# Fitting a minibinder to an M23 peptidase domain

We begin with a 94-residue helical minibinder that rests mainly its third and fourth helices against the target's loops, while its N-terminal loop reaches onto the strands. The target is a peptidase M23 domain-containing protein from Tetzosporium hominis. Every complex here is a computed model, and every binding outcome is a prediction drawn from such models.

Target sequence: MVLPGPLRSAAIITLSKNNEPFEVRAAMSGTVTNIIEDEFIGDAVVLSHENGMETYYRSVTKIKVAIGDEVAQGDAMATSSTNHWNTTAGNHLLFEVKENGQYINPAKYIAF

Starting binder: DNIFLDGANKKDLKKLLKLFKKLKKKGKMSKKDFKKLLRAIKKAYKGSGALGIEAGQAADFLMDKVDDMDDDELDKYVKMVKKFMNRVVAAANQ

Computed backbone of the complex, before any changes:
């Protein structure tokens, strides 16, 4: 499958659980490289992994990891949240994957 | 790439930063100027990554409400957007 666009994929997977908060877990083992806490764009956790891979966990709250932490696949890192600006999405997680600096289709790197 | 610059169109980001610098010099931000800033944010982050989606949705939501805001509401959202913009400025200066 070839995504449109020359250098970046805009592919984002929205994960929800019947509009209920759910625990946000690491999709694969890695290191926390960034934590964003901002009222305008929302909160996020970023993990780096092997082979130039990064995973992005956006629309989160109650972040319980810190930059530099090593996490195993399945470790809880945060709770899903609502996005004040996207009221139709409800309580959800926005999940993105980068490979060598380019956003790619996240579905092939995780099971739903 | 810095997360606050990720997804931004470089040309439009430069225009946004120039506008923000001008608006900071004017002091208290009017509704007209706040809408101008929000439009510039939307344009700079158009259609790229989750940050672009979040910033664009936030800007659209606020633009639709600005004319109906009372002074406290305007002050609250101006502060929020200025805080975000200061982080964009900091990232751009790295």

Look first at the target's F40, I41 and W85. The binder gathers L51, A58, F61, L62, Y77, M80, V81 and F84 around these hydrophobic loop residues, while its I3 lies on target I36 and Y56. There are salt bridges too, from binder D6 to target K98 and from binder R87 to target D38. Each step makes substitutions in the running best, which for now is this design.

## Step 1: I3A/L51A/E54F

I3A/L51A/E54F scores far below the starting design. The alanines shorten side chains that cover target I36, Y56 and I41, and phenylalanine cannot keep the glutamate's hydrogen bond to target N83. The variant has no reliable pose, so these losses are only plausible causes. We stay with the start.

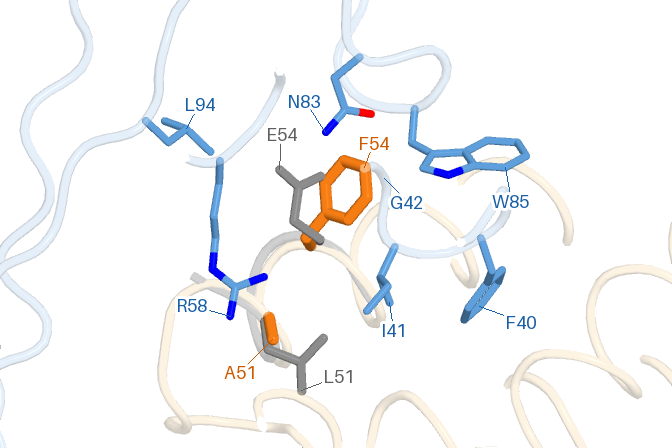
E54F and L51A are overlaid on the earlier pose near target I41, R58 and N83, with old side chains gray, new ones orange and target residues blue. Throughout, dashed lines are the polar contacts of just the one model drawn; the text goes by what most predictions agree on, which may be fewer bonds.

## Step 2: A8V/L51A

A8V/L51A outperforms the start in silico and becomes the running best. Binder position 8 makes no lasting contact either way, and A51 only grazes target I41 and R58. Binder F4 leaves target I41, but binder I3 gains target V46, and binder A50 gains target I12 and L94. The smaller side chain may let its neighbours settle, though we cannot separate the two substitutions.

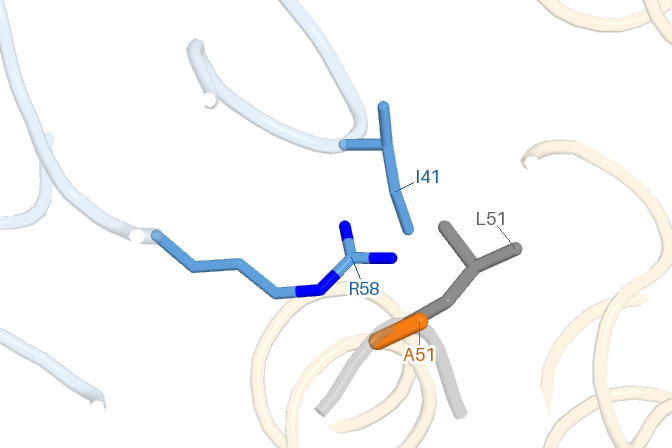
L51A appears beside target I41 and R58.

## Step 3: D6F/G47A/L62V

With D6F/G47A/L62V, predicted affinity is much lower than for the running best, and the binder's placement is uncertain. Phenylalanine cannot reproduce the aspartate's salt bridge to target K98 or its hydrogen bond to target Y103. Valine has less reach toward target F40 and W85, and replacing binder G47, which has no steady contact, may constrain its loop.

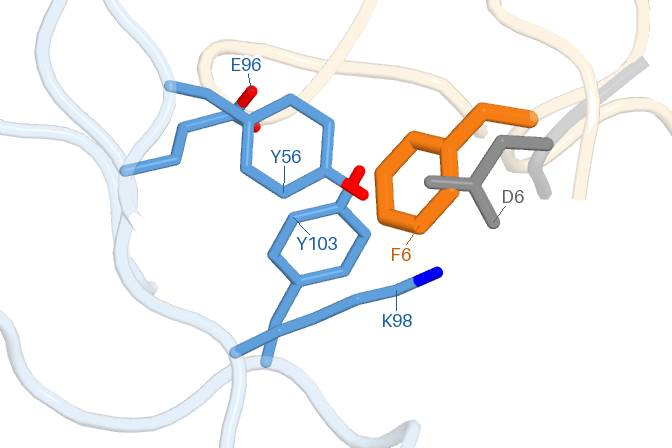
D6F is overlaid on the earlier pose near target K98 and Y103.

## Step 4: I3V/I53L/F61Q

I3V/I53L/F61Q underperforms the running best in silico. Binder I3 spans target N34, I36, V46 and Y56, whereas valine keeps only I36. Binder residue 53 moves from target I12 to L94, and Q61 trades target W85 for N86 and a hydrogen bond to T88. That new bond may not repay the lost hydrophobic packing.

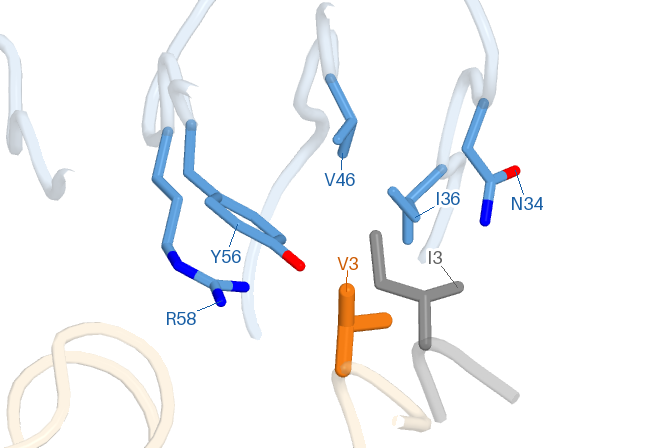
I3V is shown with target N34, I36, V46 and Y56.

## Step 5: I3P/R87L

I3P/R87L is predicted to diminish binding sharply, and no dependable pose emerges. Proline may bend the binder's loop away from the target strands. Leucine, being nonpolar, can replace neither the arginine's salt bridge to target D38 nor its hydrogen bond to the backbone of target E37.

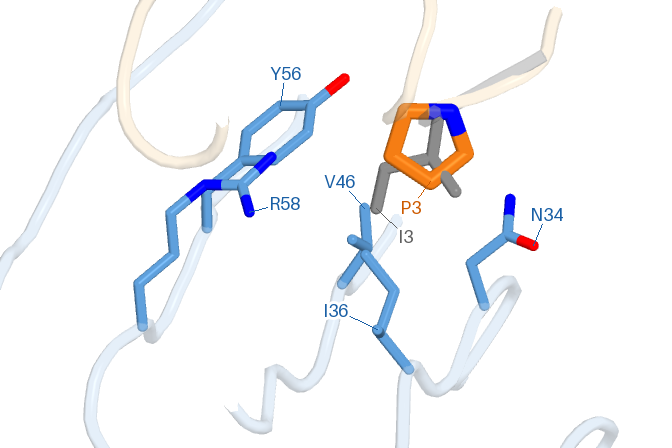
I3P is overlaid on the earlier pose beside target I36, V46 and Y56.

## Step 6: K46L/V81P

K46L/V81P scores below the running best. Binder position 46 has no steady contact before or after, while residue 81 switches from target F40 to W85. The pose shifts, perhaps because proline distorts the fourth helix. Binder E54 gains a hydrogen bond to target N86, but binder I3 loses target V46 and Y56.

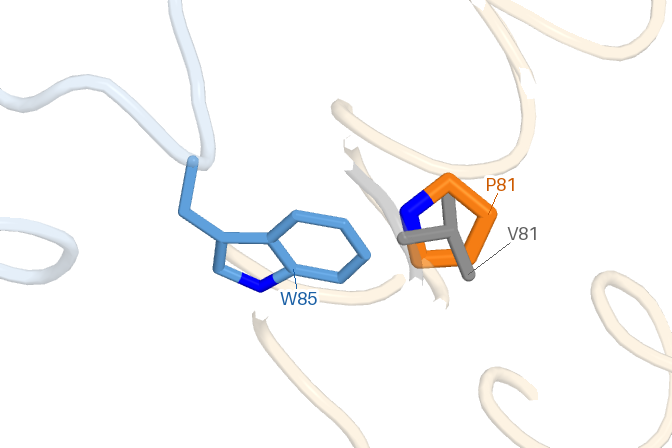
V81P is shown by target W85, with the old binder overlaid on the new pose.

## Step 7: D6E/E54Y/Q57E

Predicted affinity for D6E/E54Y/Q57E is far lower, with no trustworthy pose to inspect. The longer acid at binder position 6 may misalign with target K98, and tyrosine may crowd target I41 and L94. Glutamate also removes the amide through which binder Q57 probably hydrogen-bonds to target N83.

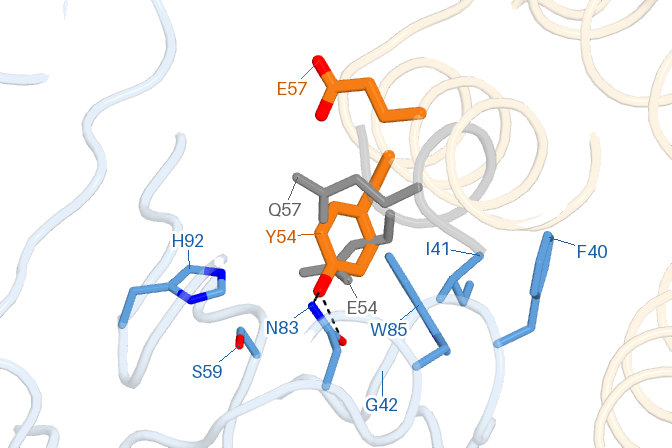
E54Y and Q57E appear with target I41, N83, W85 and H92.

## Step 8: A50N/M80V

A50N/M80V underperforms badly in silico and cannot be placed with confidence. Binder A50 sits close to target I12, L94 and E96, with a backbone hydrogen bond to E96, so asparagine may not fit. Valine, shorter and less suited to a helix, may fail to span target E39, F40 and W85 as methionine does.

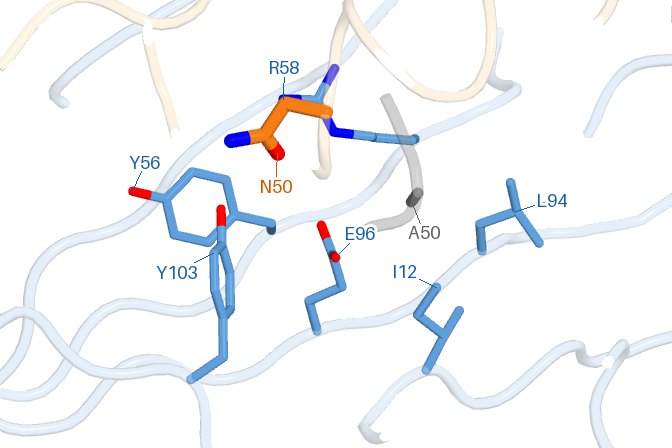
A50N is overlaid on the earlier pose among target I12, L94 and E96.

## Step 9: A58L/A59L/F61P

A58L/A59L/F61P scores far below the running best, leaving the pose unresolved. Binder A58 nestles against target F40 and W85, where leucine may be too large, while A59 only brushes F40. Proline removes an aromatic partner of target W85 and probably disrupts the third helix.

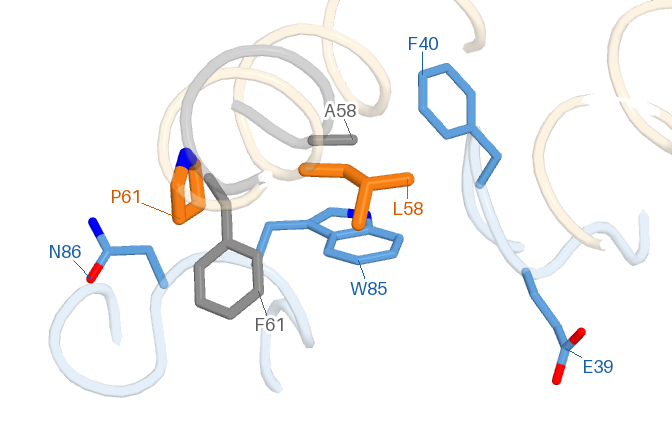
A58L and F61P are overlaid on the earlier pose near target F40 and W85.

## Step 10: E54Y/R87H

E54Y/R87H is predicted to diminish binding greatly. Tyrosine again puts a ring where glutamate lies against target I41 and L94. Histidine, shorter than arginine and mostly neutral, is a poor salt-bridge partner for target D38. Without a credible pose, we can suspect either change.

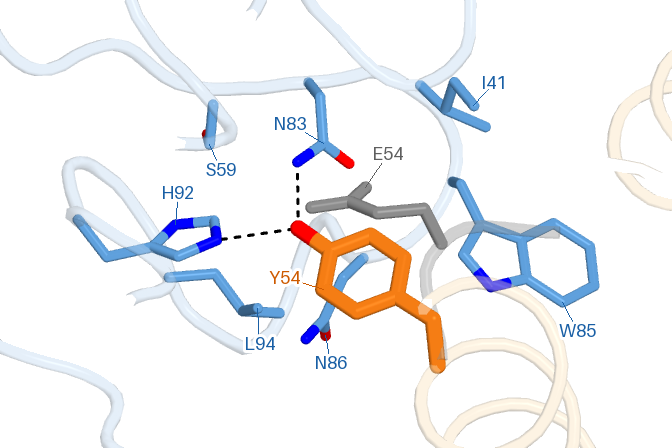
E54Y is shown with target I41, N83, W85 and L94.

## Step 11: F4P/A59I/L62M

For F4P/A59I/L62M, predicted affinity is lower. The helix contacts look intact: binder I59 now meets target F40, and M62 keeps the leucine's hold on target F40 and W85. In the loop, however, binder residue 4 moves from target I36 to I41, and binder I3 loses target I36, V46 and Y56. The proline may be pulling its neighbour out of place.

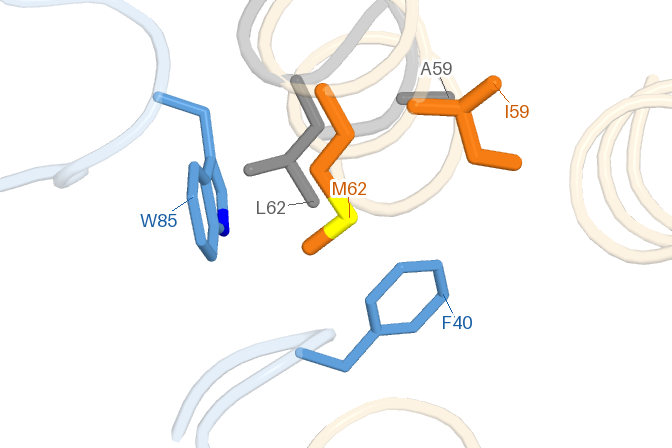
L62M and A59I appear beside target F40 and W85.

## Step 12: E54M/A55K

E54M/A55K underperforms by a wide margin in silico, with no settled pose. Methionine removes the charge at binder position 54. Lysine puts a long, charged side chain where alanine skims target F40 and I41, and burying charge there is likely to be costly.

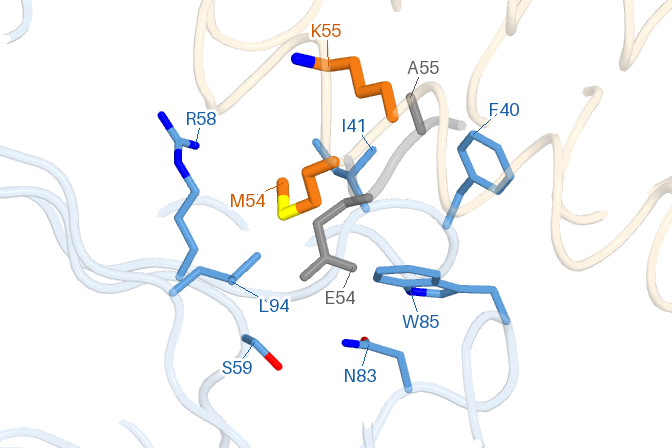
E54M and A55K are shown with target F40, I41 and R58.

## Step 13: F4W/I53R/A55V

F4W/I53R/A55V is predicted to boost binding, and it replaces the step 2 design as the running best. Tryptophan keeps target I36 and adds D38, arginine keeps target I12 and hydrogen-bonds to T14, and valine rests more fully on target F40 and I41. Together these gains seem to outweigh the losses: binder E54 leaves target I41, and binder R87 loosens from target E37 and D38.

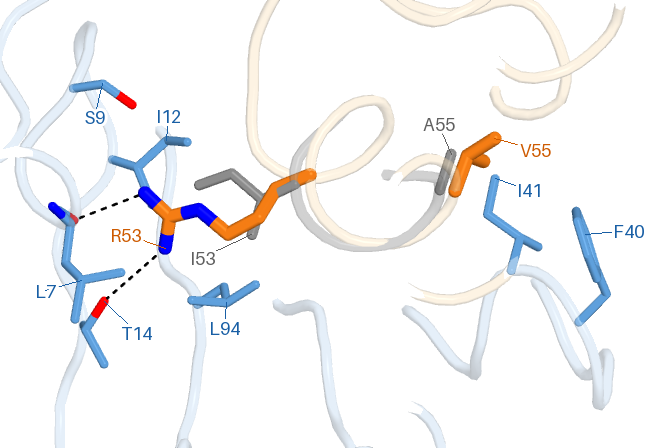
I53R and A55V appear with target I12, T14, F40 and I41.

## Step 14: L38T/A51L/A58E

L38T/A51L/A58E scores far below the new running best and has no reliable pose. Threonine shortens a binder side chain that touches target F40, and leucine restores bulk near target I41. The likeliest problem is glutamate, which would press a charge against the rings of target F40 and W85.

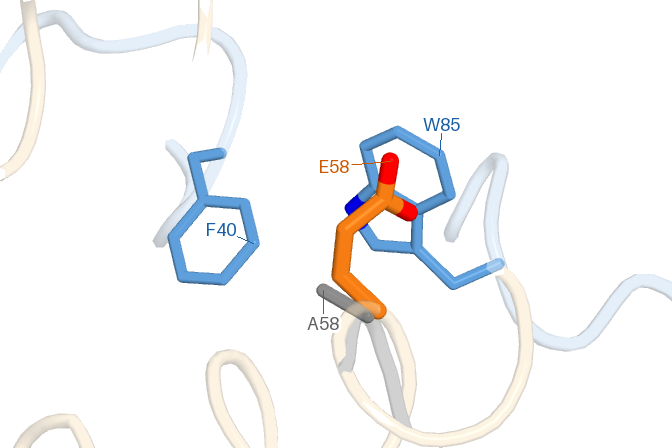
A58E is overlaid on the earlier pose beside target F40 and W85.

## Step 15: L38V/G49L/F84M

With L38V/G49L/F84M, predicted affinity is much lower and placement is doubtful. Binder L38 and F84 both touch target F40, and F84 also covers target D38 and I41, so valine and methionine may thin that packing. Leucine could crowd the loop where binder G49 passes target I12 and E96.

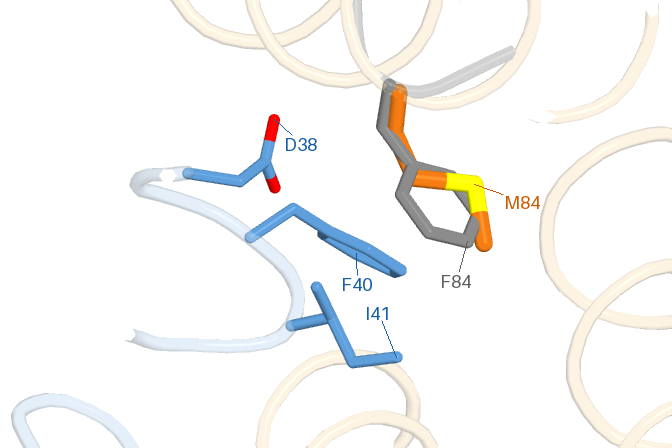
F84M is overlaid on the earlier pose near target D38, F40 and I41.

## Step 16: A51L/D70S/R87K

A51L/D70S/R87K outperforms the running best in silico and is carried forward. Leucine regains target I41, while binder position 70 stays out of steady contact. Where arginine no longer holds the target, lysine forms the salt bridge to target D38 and the hydrogen bond to the E37 backbone.

Binder W4 and E54 also pick up target I41, and binder A50 gains a backbone hydrogen bond to target R58, although some contacts go, including binder D6's hydrogen bond to target Y103. Notice that opposite changes at binder position 51 have each accompanied a predicted gain, so its effect may depend on context, or the other substitutions may matter more.

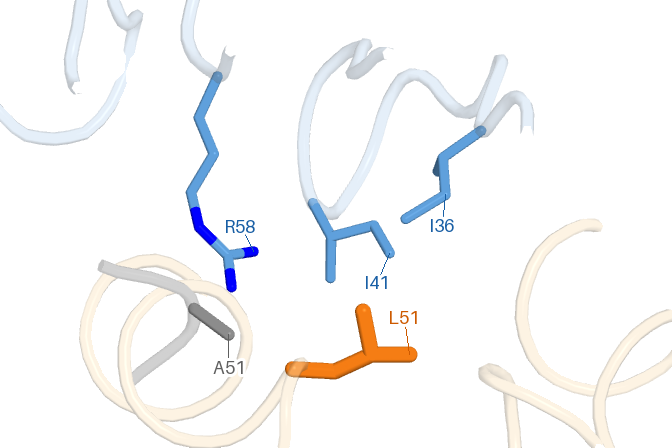
A51L is shown with target I36, I41 and R58.

## Step 17: A58V/A59Y

A58V/A59Y is predicted to diminish binding severely, and no clear pose results. Even valine may be too bulky against target F40 and W85, although the tyrosine, replacing an alanine at the edge of target F40, could also be responsible.

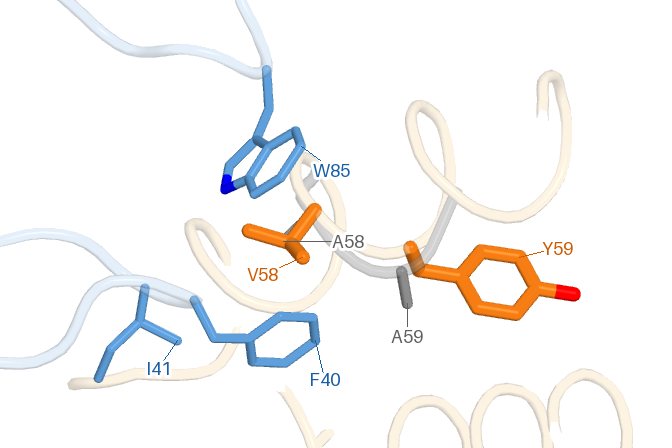
A58V and A59Y are overlaid on the earlier pose near target F40, I41 and W85.

## Step 18: V55F/K83H

V55F/K83H scores far below the running best. Binder V55 now only skims target F40 and I41, and binder K83 lightly meets target D38 and E39. With no dependable new pose, these faint contacts explain little, though an oversized ring or a lost positive charge could matter.

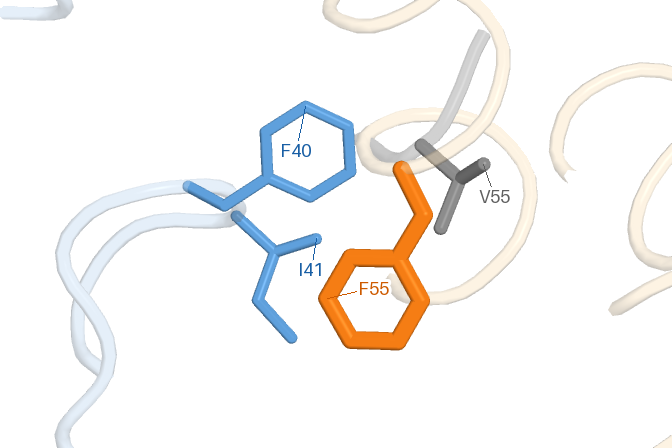
V55F is overlaid on the earlier pose beside target F40 and I41.

## What the target asks of a binder

The best design overall comes from step 16. It carries F4W/A8V/I53R/A55V/D70S/R87K, has a confidently modelled interface, and far outperforms the start in silico.

Final binder: DNIWLDGVNKKDLKKLLKLFKKLKKKGKMSKKDFKKLLRAIKKAYKGSGALGREVGQAADFLMDKVDDMSDDELDKYVKMVKKFMNKVVAAANQ

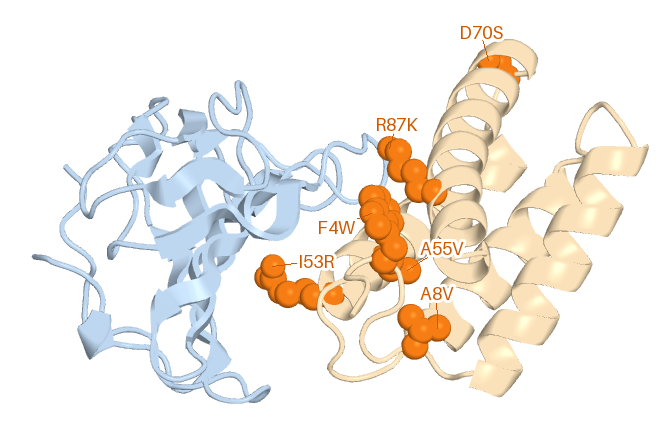
The final complex shows the target in pale blue, the binder in pale orange and side chains that differ from the start as orange spheres.

Because substitutions always come in groups here, lessons about single positions are inferences. The predictions favor a hydrophobic cradle around target F40, I41 and W85, built from binder L38, L51, F61, L62, Y77, M80, V81 and F84, with a small alanine at 58. They also favor substantial hydrophobic side chains at binder positions 3 and 4, over target I36.

Around that core, they favor matched polar partners: binder D6 for target K98, binder E54 for target R58, binder Q57 for target N83, and a positive residue at binder 87 for target D38. Binder A50 allows a close backbone approach, and binder R53 lies on target I12.

What they disfavor, in the combinations tried, is proline in the binder's N-terminal loop or contact helices, larger residues at its positions 50 and 58, lysine or phenylalanine at 55, and hydrophobic replacements for its charges at 6, 54 and 87.